# Reading an antibody interface, mutation by mutation

The target is a phosphopantetheine-binding protein from Actinomycetes: MLSGPDEGRSPRAELVEHITEVWRDVLGVDRIDPDQDFFELGGHSLGAIRTASRLGEELGRDLSLRVIFEHRTVDALAAAIVNDDGVA

The starting binder, an antibody Fv, is our first lead: VH: QVQLQQSGPRLVRPSQTLSLTCAISGDSISSSDVNWSWIRQSPSRGLEWLGRTQYRGRPSNEYAVSVKSRITVNPDTSRNQFTLQLNSVTPEDTALYYCARILDSIKTIYFDYWGQGTLVTVSS VL: QSALTQPASVSGSPGQSITISCTGTSSDIGKFDFVTWYQQHPDKAPKVLLYYVSKRASGVSSRFSGSKSGNTASLTISGLQAEDQADYHCSSLAINGEFVFGGGTKLTVL

A model of the two together, with the target as the first chain:
């Protein structure tokens, strides 16, 4: 499913891009660095629900709110999703 | 102190666009712990959430699946208001329309301030 | 039509207790604890009573209490008073991020 034998498009890098786009839209902000905290950017329970819904639909997986709350940066969430194939 | 004042026409013809405006006083449309929403109420469907917007530099919008193809909610930061546009209306869109603020924090998610309501009739 | 199911009406006498049910699915009430109850008097906008299943909004009497079991939330009103006569609406967040409402319950105080 997530494979990246191409130049510069690893599964994690592709997921970082997806999460960044989702969080820009969910949070209503123009820029997000991969190490910025979702909560400090104004992400609350409603933002986490939207994130789980959007990413779950795009990835074909059931993402829990707990995963979003426990991995509060783009980098951390991407790593958690890539490393935990059994989350869904 | 927060007040939401609605305006817009009360009669709309089928196939036209329903347009309503909600003016905010006592708060800012750009306030970070809140979202701004449209809800309608009819005898047959009760309360029905239509969509919401939040603005922190650009609009962040979400719409109910049932109306997603026809609805736009636009924030207007210069006038401290937001609008509803619902395209291609039918008589089934006849309802009492409310704007409301969503308070959103940890465990606190509800509509805490509501406009006065606008009864919109869709009829030939 | 409404995503959540409430009884159309309930009644009680002053001083009694009544309970209003709100039944959803595993994708809303069964998924999250973001259950909210609103009271609506005639010609008025809804007013929040309870949120997060059982937490009272500011200024709401302890006569109002809430609970949830599985896919069903409940609002209990004890010590009924005449001013409790109103419509009551339950709401929940759903897994897709939408707010869903019950059809409403008309409470008559006899």
């Amino acid at each position: 499913m997530l494979s990246g034998p191409d130049e510069g498009r690893s599964p994690r890098a592709e997921l970082v891009e997806h999460i960044t786009e989702v969080w820009r839209d969910v949070l209503g902000v123009d820029r997000i660095d991969p190490d910025q905290d979702f909560f400090e950017l104004g992400g609350h329970s409603l933002g986490a629900i939207r994130t789980a819904s959007r990413l779950g639909e795009e990835l074909g997986r059931d993402l829990s709110l707990r995963v979003i709350f426990e991995h509060r940066t783009v980098d951390a969430l991407a790593a958690a999703i890539v490393n935990d194939d059994g989350v869904a | 102190q927060v007040q939401l004042q609605q305006s817009g026409p009360r009669l709309v013809r089928p196939s036209q666009t329903l347009s309503l405006t909600c003016a905010i006083s006592g708060d800012s449309i750009s306030s970070s712990d809140v979202n701004w929403s449209w809800i309608r109420q009819s005898p047959s469907r009760g309360l029905e959430w239509l969509g919401r917007t939040q603005y922190r530099g650009r609009p962040s919008n979400e719409y109910a699946v049932s109306v997603k193809s026809r609805i736009t909610v636009n924030p207007d930061t210069s006038r401290n208001q937001f609008t509803l546009q619902l395209n291609s209306v039918t008589p089934e869109d006849t309802a009492l329309y409310y704007c409301a603020r969503i308070l959103d924090s940890i465990k606190t998610i509800y509509f805490d301030y509501w406009g006065q309501g606008t009864l919109v009739t869709v009829s030939s | 039509q409404s995503a959540l199911t409430q009884p159309a009406s309930v009644s009680g006498s002053p001083g009694q207790s009544i309970t209003i049910s709100c039944t959803g699915t595993s994708s809303d009430i069964g998924k999250f604890d973001f259950v909210t109850w609103y009271q609506q008097h005639p010609d008025k906008a809804p007013k929040v009573l309870l949120y997060y299943v059982s937490k009272r909004a500011s200024g709401v009497s302890s006569r109002f209490s809430g609970s949830k079991s599985g896919n069903t939330a409940s609002l209990t009103i004890s010590g009924l008073q005449a001013e409790d006569q109103a419509d009551y609406h339950c709401s929940s967040l759903a897994i897709n991020g939408e707010f869903v409402f019950g059809g409403g319950t008309k409470l008559t105080v006899l």

The site includes hydrophobic helix residues F39, L46, I49, L65 and F69, polar H44 and S45, and charged D25, R50 and D62. Binder residues are marked HC (heavy chain) or LC (light chain), and unmarked residues are the target's. Numbering is sequential along each chain. All structures and binding effects here are predictions, and nothing has been measured.

## Design 1: HC R56G, HC D104E, HC I106P

HC R56 hydrogen-bonds to the backbone of L27 and G42, HC D104 to that of L46, and HC I106 grazes F39 and S45. Are these mutations enhancing, neutral or detrimental?

Result: Strongly detrimental to predicted affinity. No reliable binding geometry emerges. Lost backbone bonds may be responsible, but we cannot single out one mutation.

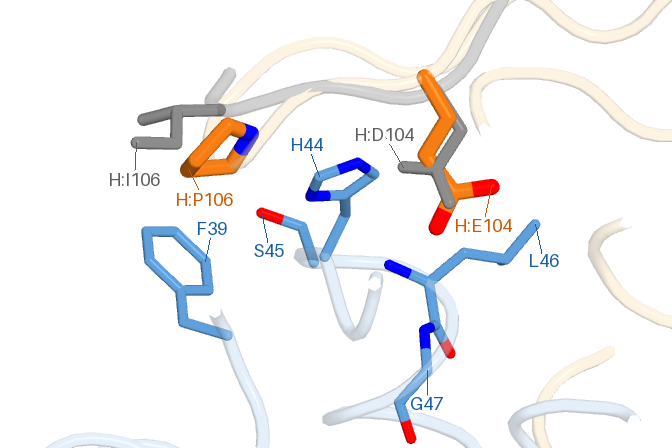
HC D104E and HC I106P overlaid on the earlier pose, with old side chains gray, new ones orange and target residues, including F39, S45 and L46, blue. Each close-up shows one of several predicted models, with close polar atoms joined by dashes; only those that persist from model to model count as bonds in the text.

## Design 2: HC D104K

HC D104 rests against L46 as well as bonding to its backbone. Would lysine here bind better or worse than the current lead?

Result: Far worse, by prediction, with no convincing placement on the target. Aspartate can accept a hydrogen bond from a backbone amide and lysine's side chain cannot, which probably matters here.

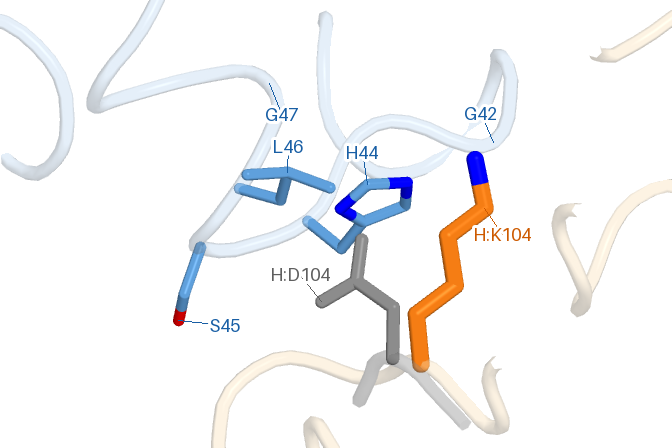
HC D104K beside H44, S45 and L46.

## Design 3: LC F32Y

LC F32 lies against I49 and L65. Does tyrosine make a tighter or a looser binder?

Result: Tighter, as modelled, and this becomes the current lead. The ring keeps both hydrophobic partners, so the contacts do not explain what the hydroxyl adds.

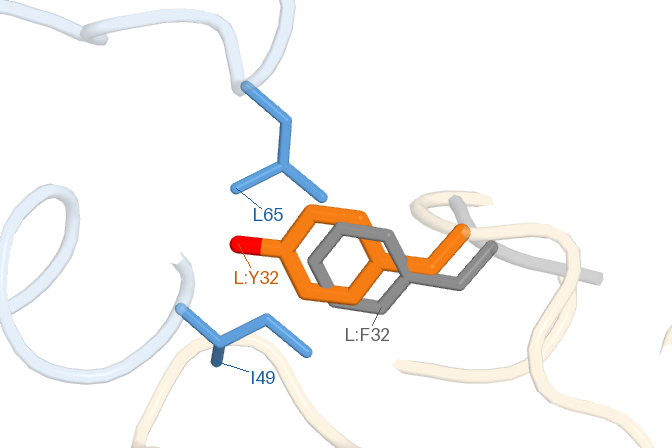
LC F32Y with I49 and L65.

## Design 4: HC I106L, HC I109T, LC G97Y

HC I109 contacts S45 and L46, while HC I106 skims H44 and S45, and LC G97 skims I49. Does this variant retain less affinity than the current lead?

Result: Yes, it is predicted to retain less. HC L106 reaches F69, LC Y97 meets R50 and S53, and HC T109 keeps only L46. Polar threonine may suit that leucine poorly, though its effect is not isolated.

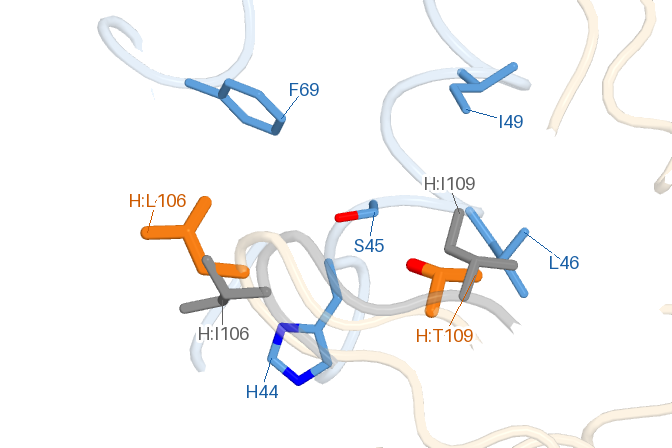
HC I109T and HC I106L near S45, L46 and F69.

## Design 5: HC R56G, HC G57D, LC Y32R

HC R56 bonds to the backbone of L27 and G42, HC G57 brushes G28, and LC Y32 covers I49 and L65. Would you kindly tell me whether this variant binds more tightly or more loosely?

Result: Much more loosely in the prediction, which finds no dependable complex. Placing a charge against I49 and L65 is one plausible cause, and disturbing the HC loop is another.

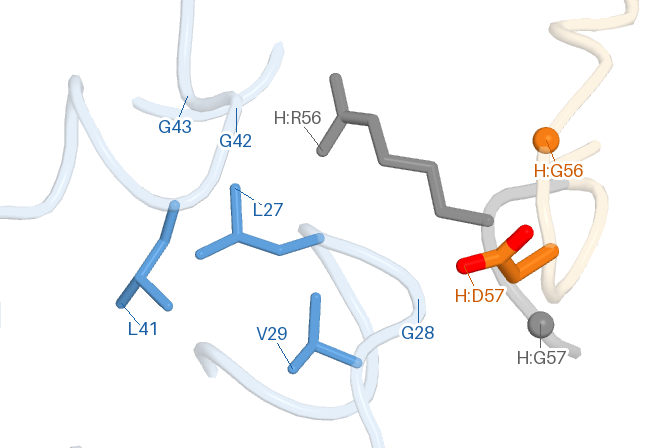
HC R56G and HC G57D near L27, G28 and G42.

## Design 6: HC I109F

HC I109 sits against S45 and L46. Is phenylalanine likely to hurt the interaction?

Result: Yes, it is expected to hurt. The ring still touches L46, but the binder shifts, breaking the bonds from HC R56 and HC S60 to the backbone of L27 and D25, respectively. It is probably too bulky for this space.

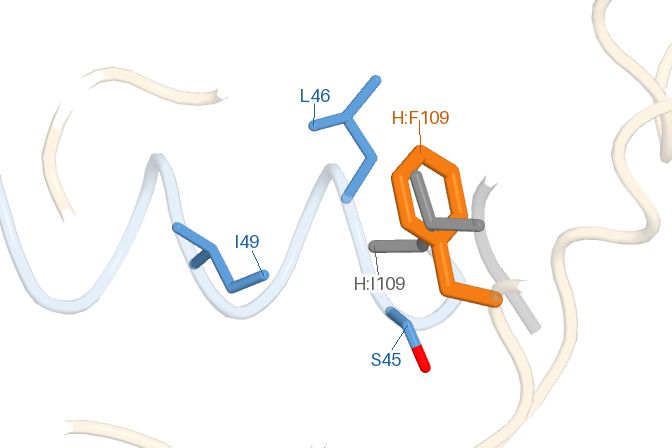
HC I109F with S45, L46 and I49.

## Design 7: LC A94I

LC A94 makes only glancing contact with I49. How would you classify isoleucine here: enhancing, neutral or detrimental?

Result: Neutral for predicted affinity, so alanine stays. Isoleucine also merely grazes I49, suggesting that its extra carbons bury little target surface.

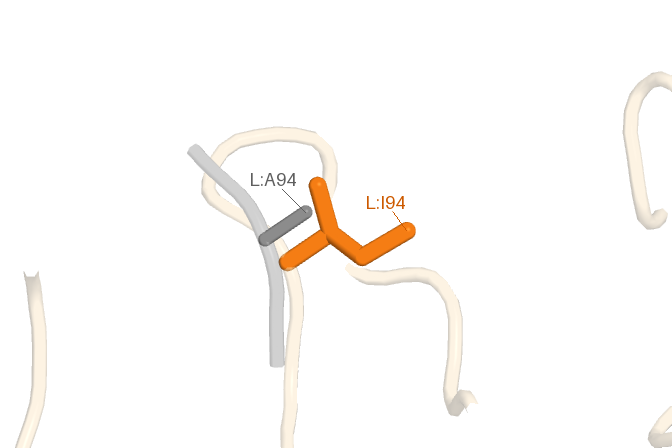
LC A94I, with no target residue close enough to draw.

## Design 8: LC G97E

LC G97, lacking a side chain, hardly reaches I49. Would glutamate bind better or worse?

Result: Better, as computed, and it joins LC F32Y in the current lead. LC E97 lies against R50 and forms a salt bridge, the likely source of the gain. Elsewhere, HC I106 and HC K107 meet F69, while HC R56, HC R58 and HC S60 give up contacts with L27, V29 and D25, respectively.

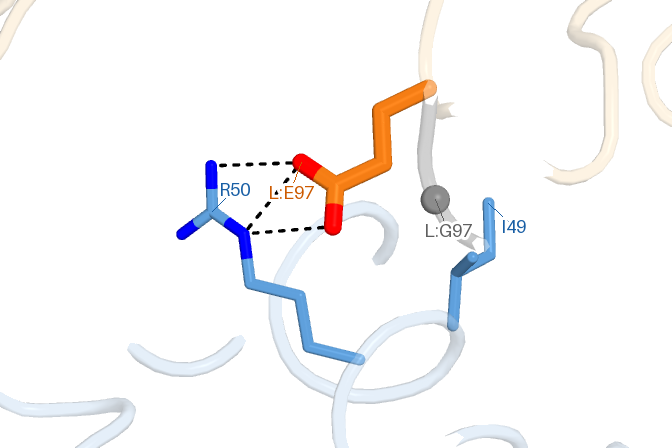
LC G97E beside I49 and R50.

## Design 9: HC S30D

HC S30 has no lasting contact with the target. Is the aspartate variant tighter or looser than the current lead?

Result: Neither; predicted affinity is about the same, and serine stays. Aspartate finds no partner either, presumably because it lies too far away.

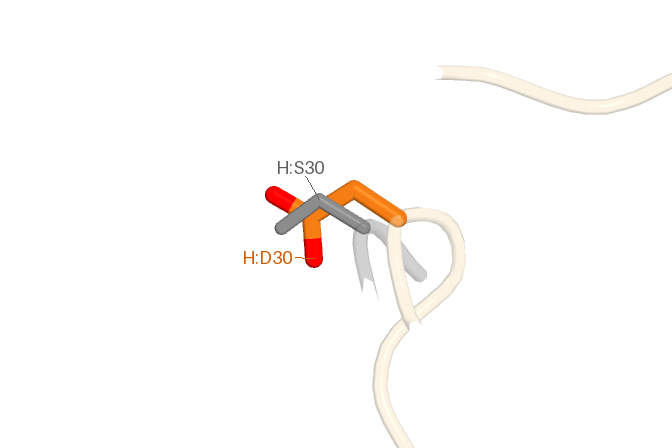
HC S30D, with no target residue near enough to show.

## Design 10: HC D33Y, LC Y32W, LC F34S

HC D33 hydrogen-bonds to H44. LC Y32 and LC F34 share I49 and L65, and LC F34 also touches S45. Does this variant retain less affinity?

Result: Yes, its modelled affinity is lower. LC W32 keeps its partners and adds A52, but HC Y33 and LC S34 disengage, while HC D104 picks up H44. Removing the LC F34 ring plausibly costs more than tryptophan repays.

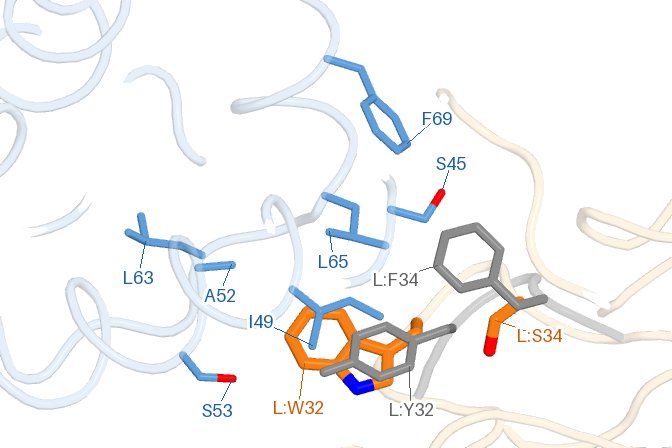
LC Y32W and LC F34S near S45, I49, A52 and L65.

## Design 11: HC S105A, HC K107P, LC Y32F

HC S105 and HC K107 hydrogen-bond to S45 through their backbones, HC K107 also touches F69, and LC Y32 covers I49 and L65. Could you tell me whether this variant binds more tightly or more loosely?

Result: Far more loosely, according to the prediction. Both HC positions lose steady contact, while LC F32 keeps its partners. Proline lacks an amide hydrogen and restricts the backbone, so it may disrupt the grip on S45. Undoing the tyrosine probably adds to the loss.

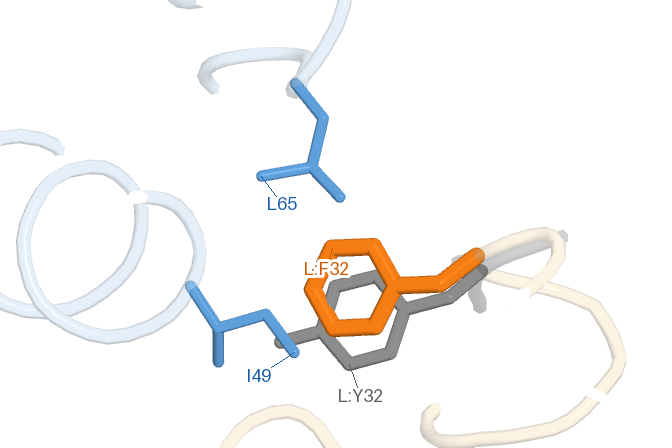
LC Y32F against I49 and L65.

## Design 12: HC D33G

HC D33 both touches and hydrogen-bonds to H44. Is removing its side chain likely to hurt?

Result: No, predicted binding stays about the same, and the current lead is kept. Glycine loses H44, but HC D104 now leans on that histidine and may compensate. A visible hydrogen bond can be dispensable.

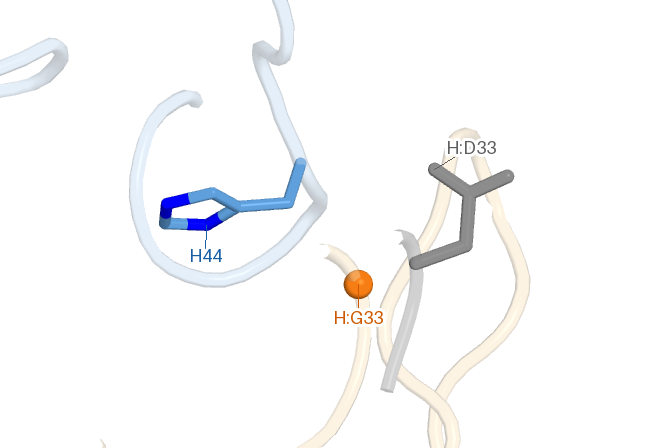
HC D33G next to H44.

## Design 13: HC D104F, LC K31L, LC L93I

HC D104 bonds to the S45 backbone and touches L46, LC K31 forms a salt bridge with D62, and LC L93 contacts L46 and I49. Is this set enhancing, neutral or detrimental?

Result: Severely detrimental to computed affinity, with no trustworthy arrangement of the complex. Hydrophobic side chains cannot make either polar interaction, a likely reason, though we cannot apportion the loss.

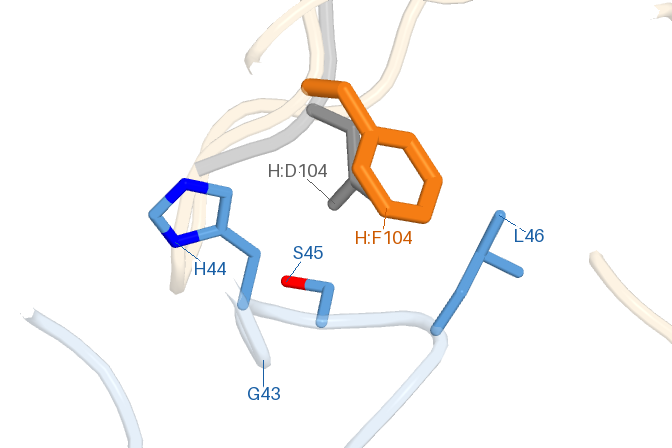
HC D104F overlaid on the earlier pose, near H44, S45 and L46.

## Design 14: HC D104T, HC I106M, LC E97D

HC D104 holds S45 and L46, HC I106 rests on F39 and F69, and LC E97 pairs with R50. Would this variant bind better or worse?

Result: Much worse, as predicted, and its position on the target is uncertain. Every design that replaces HC D104 fares this way, making threonine the main suspect, although the other two mutations may contribute.

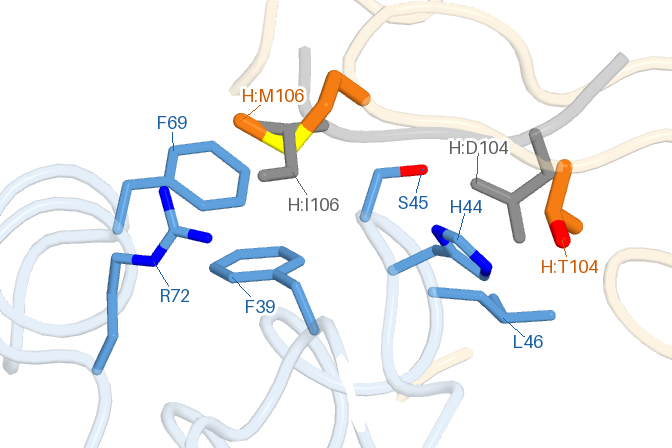
HC I106M and HC D104T among F39, S45, L46 and F69.

## Design 15: HC I106P, LC Y32F, LC E97G

HC I106 contacts F39 and F69, LC Y32 contacts I49 and L65, and LC E97 bridges to R50. Is this variant a tighter or a looser binder?

Result: Looser, as modelled. HC P106 moves to H44, HC K107 releases S45 and F69, and the salt bridges from LC positions 97 and 31 disappear. Reversing two favorable mutations could account for the decline, so proline's share is unclear.

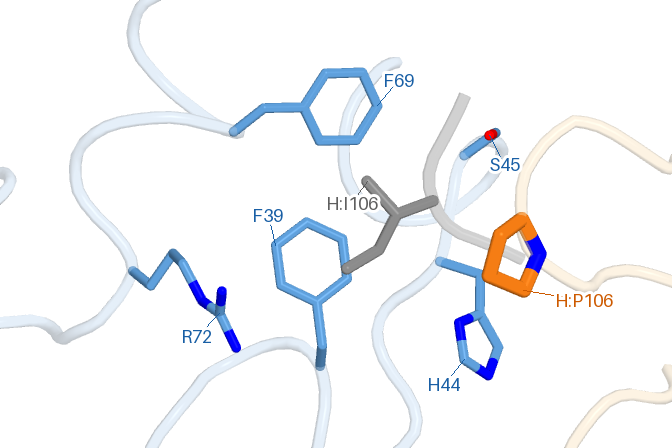
HC I106P near F39, H44 and F69.

## Design 16: HC R56Y, HC S105L, HC I109L

HC R56 now only brushes L27, L41 and G42. HC S105 bonds to S45 through its backbone, and HC I109 touches S45 and L46. Does this variant retain less affinity?

Result: No, it is predicted to hold more, and all three mutations enter the current lead. HC Y56 settles against H44, HC L105 preserves the backbone bonds, and HC L109 keeps L46. HC R58 gains a salt bridge with D25, while LC L93 loses L46. The aromatic contact and new charge pair may both help, but credit belongs to the set.

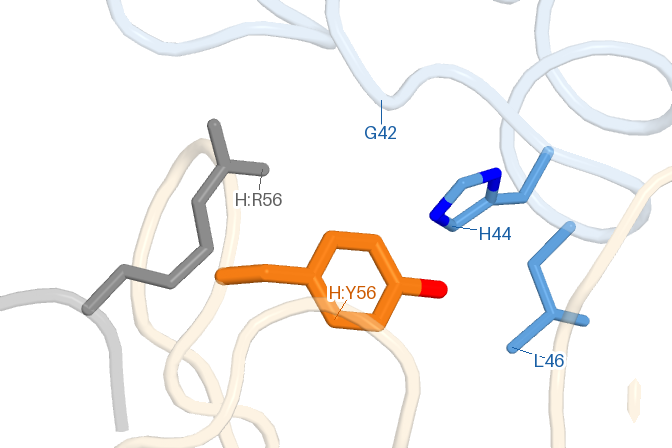
HC R56Y near G42, H44 and L46, with the old binder overlaid on the new pose.

## Design 17: LC F34R

LC F34 touches S45, I49, L65 and F69. Would you please tell me whether arginine here binds more tightly or more loosely?

Result: Far more loosely, by computation, and no credible binding mode remains. A charged group is probably costly to bury against this largely hydrophobic surface.

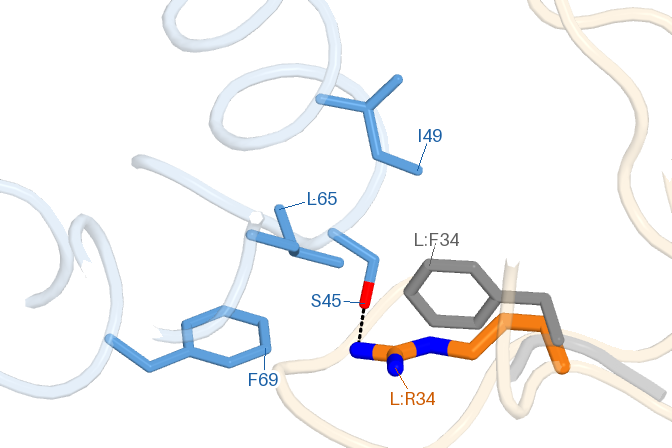
LC F34R with S45, I49, L65 and F69.

## Design 18: LC K31R

LC K31 forms a salt bridge with D62. Could you let me know whether arginine is likely to hurt?

Result: No, binding is expected to stay about the same, and lysine is kept. Arginine makes the same bridge, so either positive side chain seems to serve.

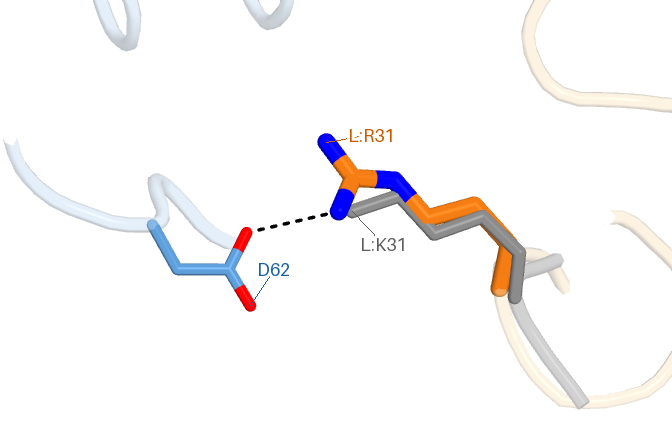
LC K31R beside D62.

## What the target asks of a binder

Design 16 is the best overall, with predicted binding far better than the start. It carries HC R56Y, HC S105L, HC I109L, LC F32Y and LC G97E.

Its sequence is: VH: QVQLQQSGPRLVRPSQTLSLTCAISGDSISSSDVNWSWIRQSPSRGLEWLGRTQYYGRPSNEYAVSVKSRITVNPDTSRNQFTLQLNSVTPEDTALYYCARILDLIKTLYFDYWGQGTLVTVSS VL: QSALTQPASVSGSPGQSITISCTGTSSDIGKYDFVTWYQQHPDKAPKVLLYYVSKRASGVSSRFSGSKSGNTASLTISGLQAEDQADYHCSSLAINEEFVFGGGTKLTVL

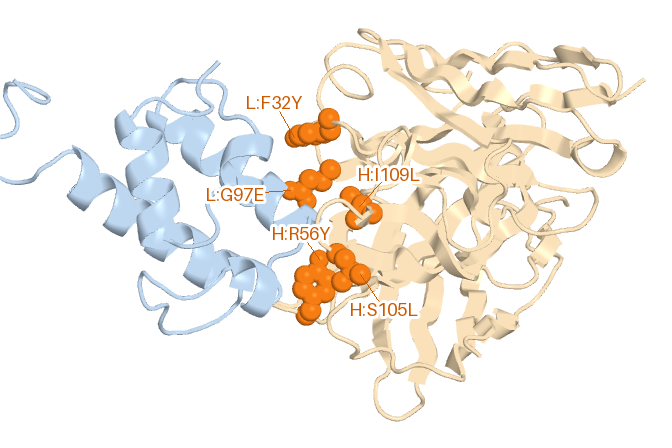
The final complex, target pale blue and binder pale orange, with side chains that differ from the start as orange spheres.

The predictions favor aspartate at HC 104, bonding to the backbone of S45 and L46, and a CDR-H3 loop whose own backbone grips S45. Around that anchor they favor hydrophobic cover: tyrosine at LC 32 and phenylalanine at LC 34 over I49 and L65, isoleucine at HC 106 against F39 and F69, and leucine or isoleucine at HC 109 against L46. Tyrosine at HC 56 and leucine at HC 105 are supported only as part of a set.

The favored charges complement the target's, with glutamate at LC 97 for R50 and lysine or arginine at LC 31 for D62. The mutations tried at HC 30 and LC 94, and glycine at HC 33, make little predicted difference.

The predictions argue against replacing HC D104, putting arginine on the hydrophobic patch, or crowding HC 109 with phenylalanine. On the weaker evidence of combined mutations, they also discourage glycine at HC 56 and proline at HC 106 or HC 107.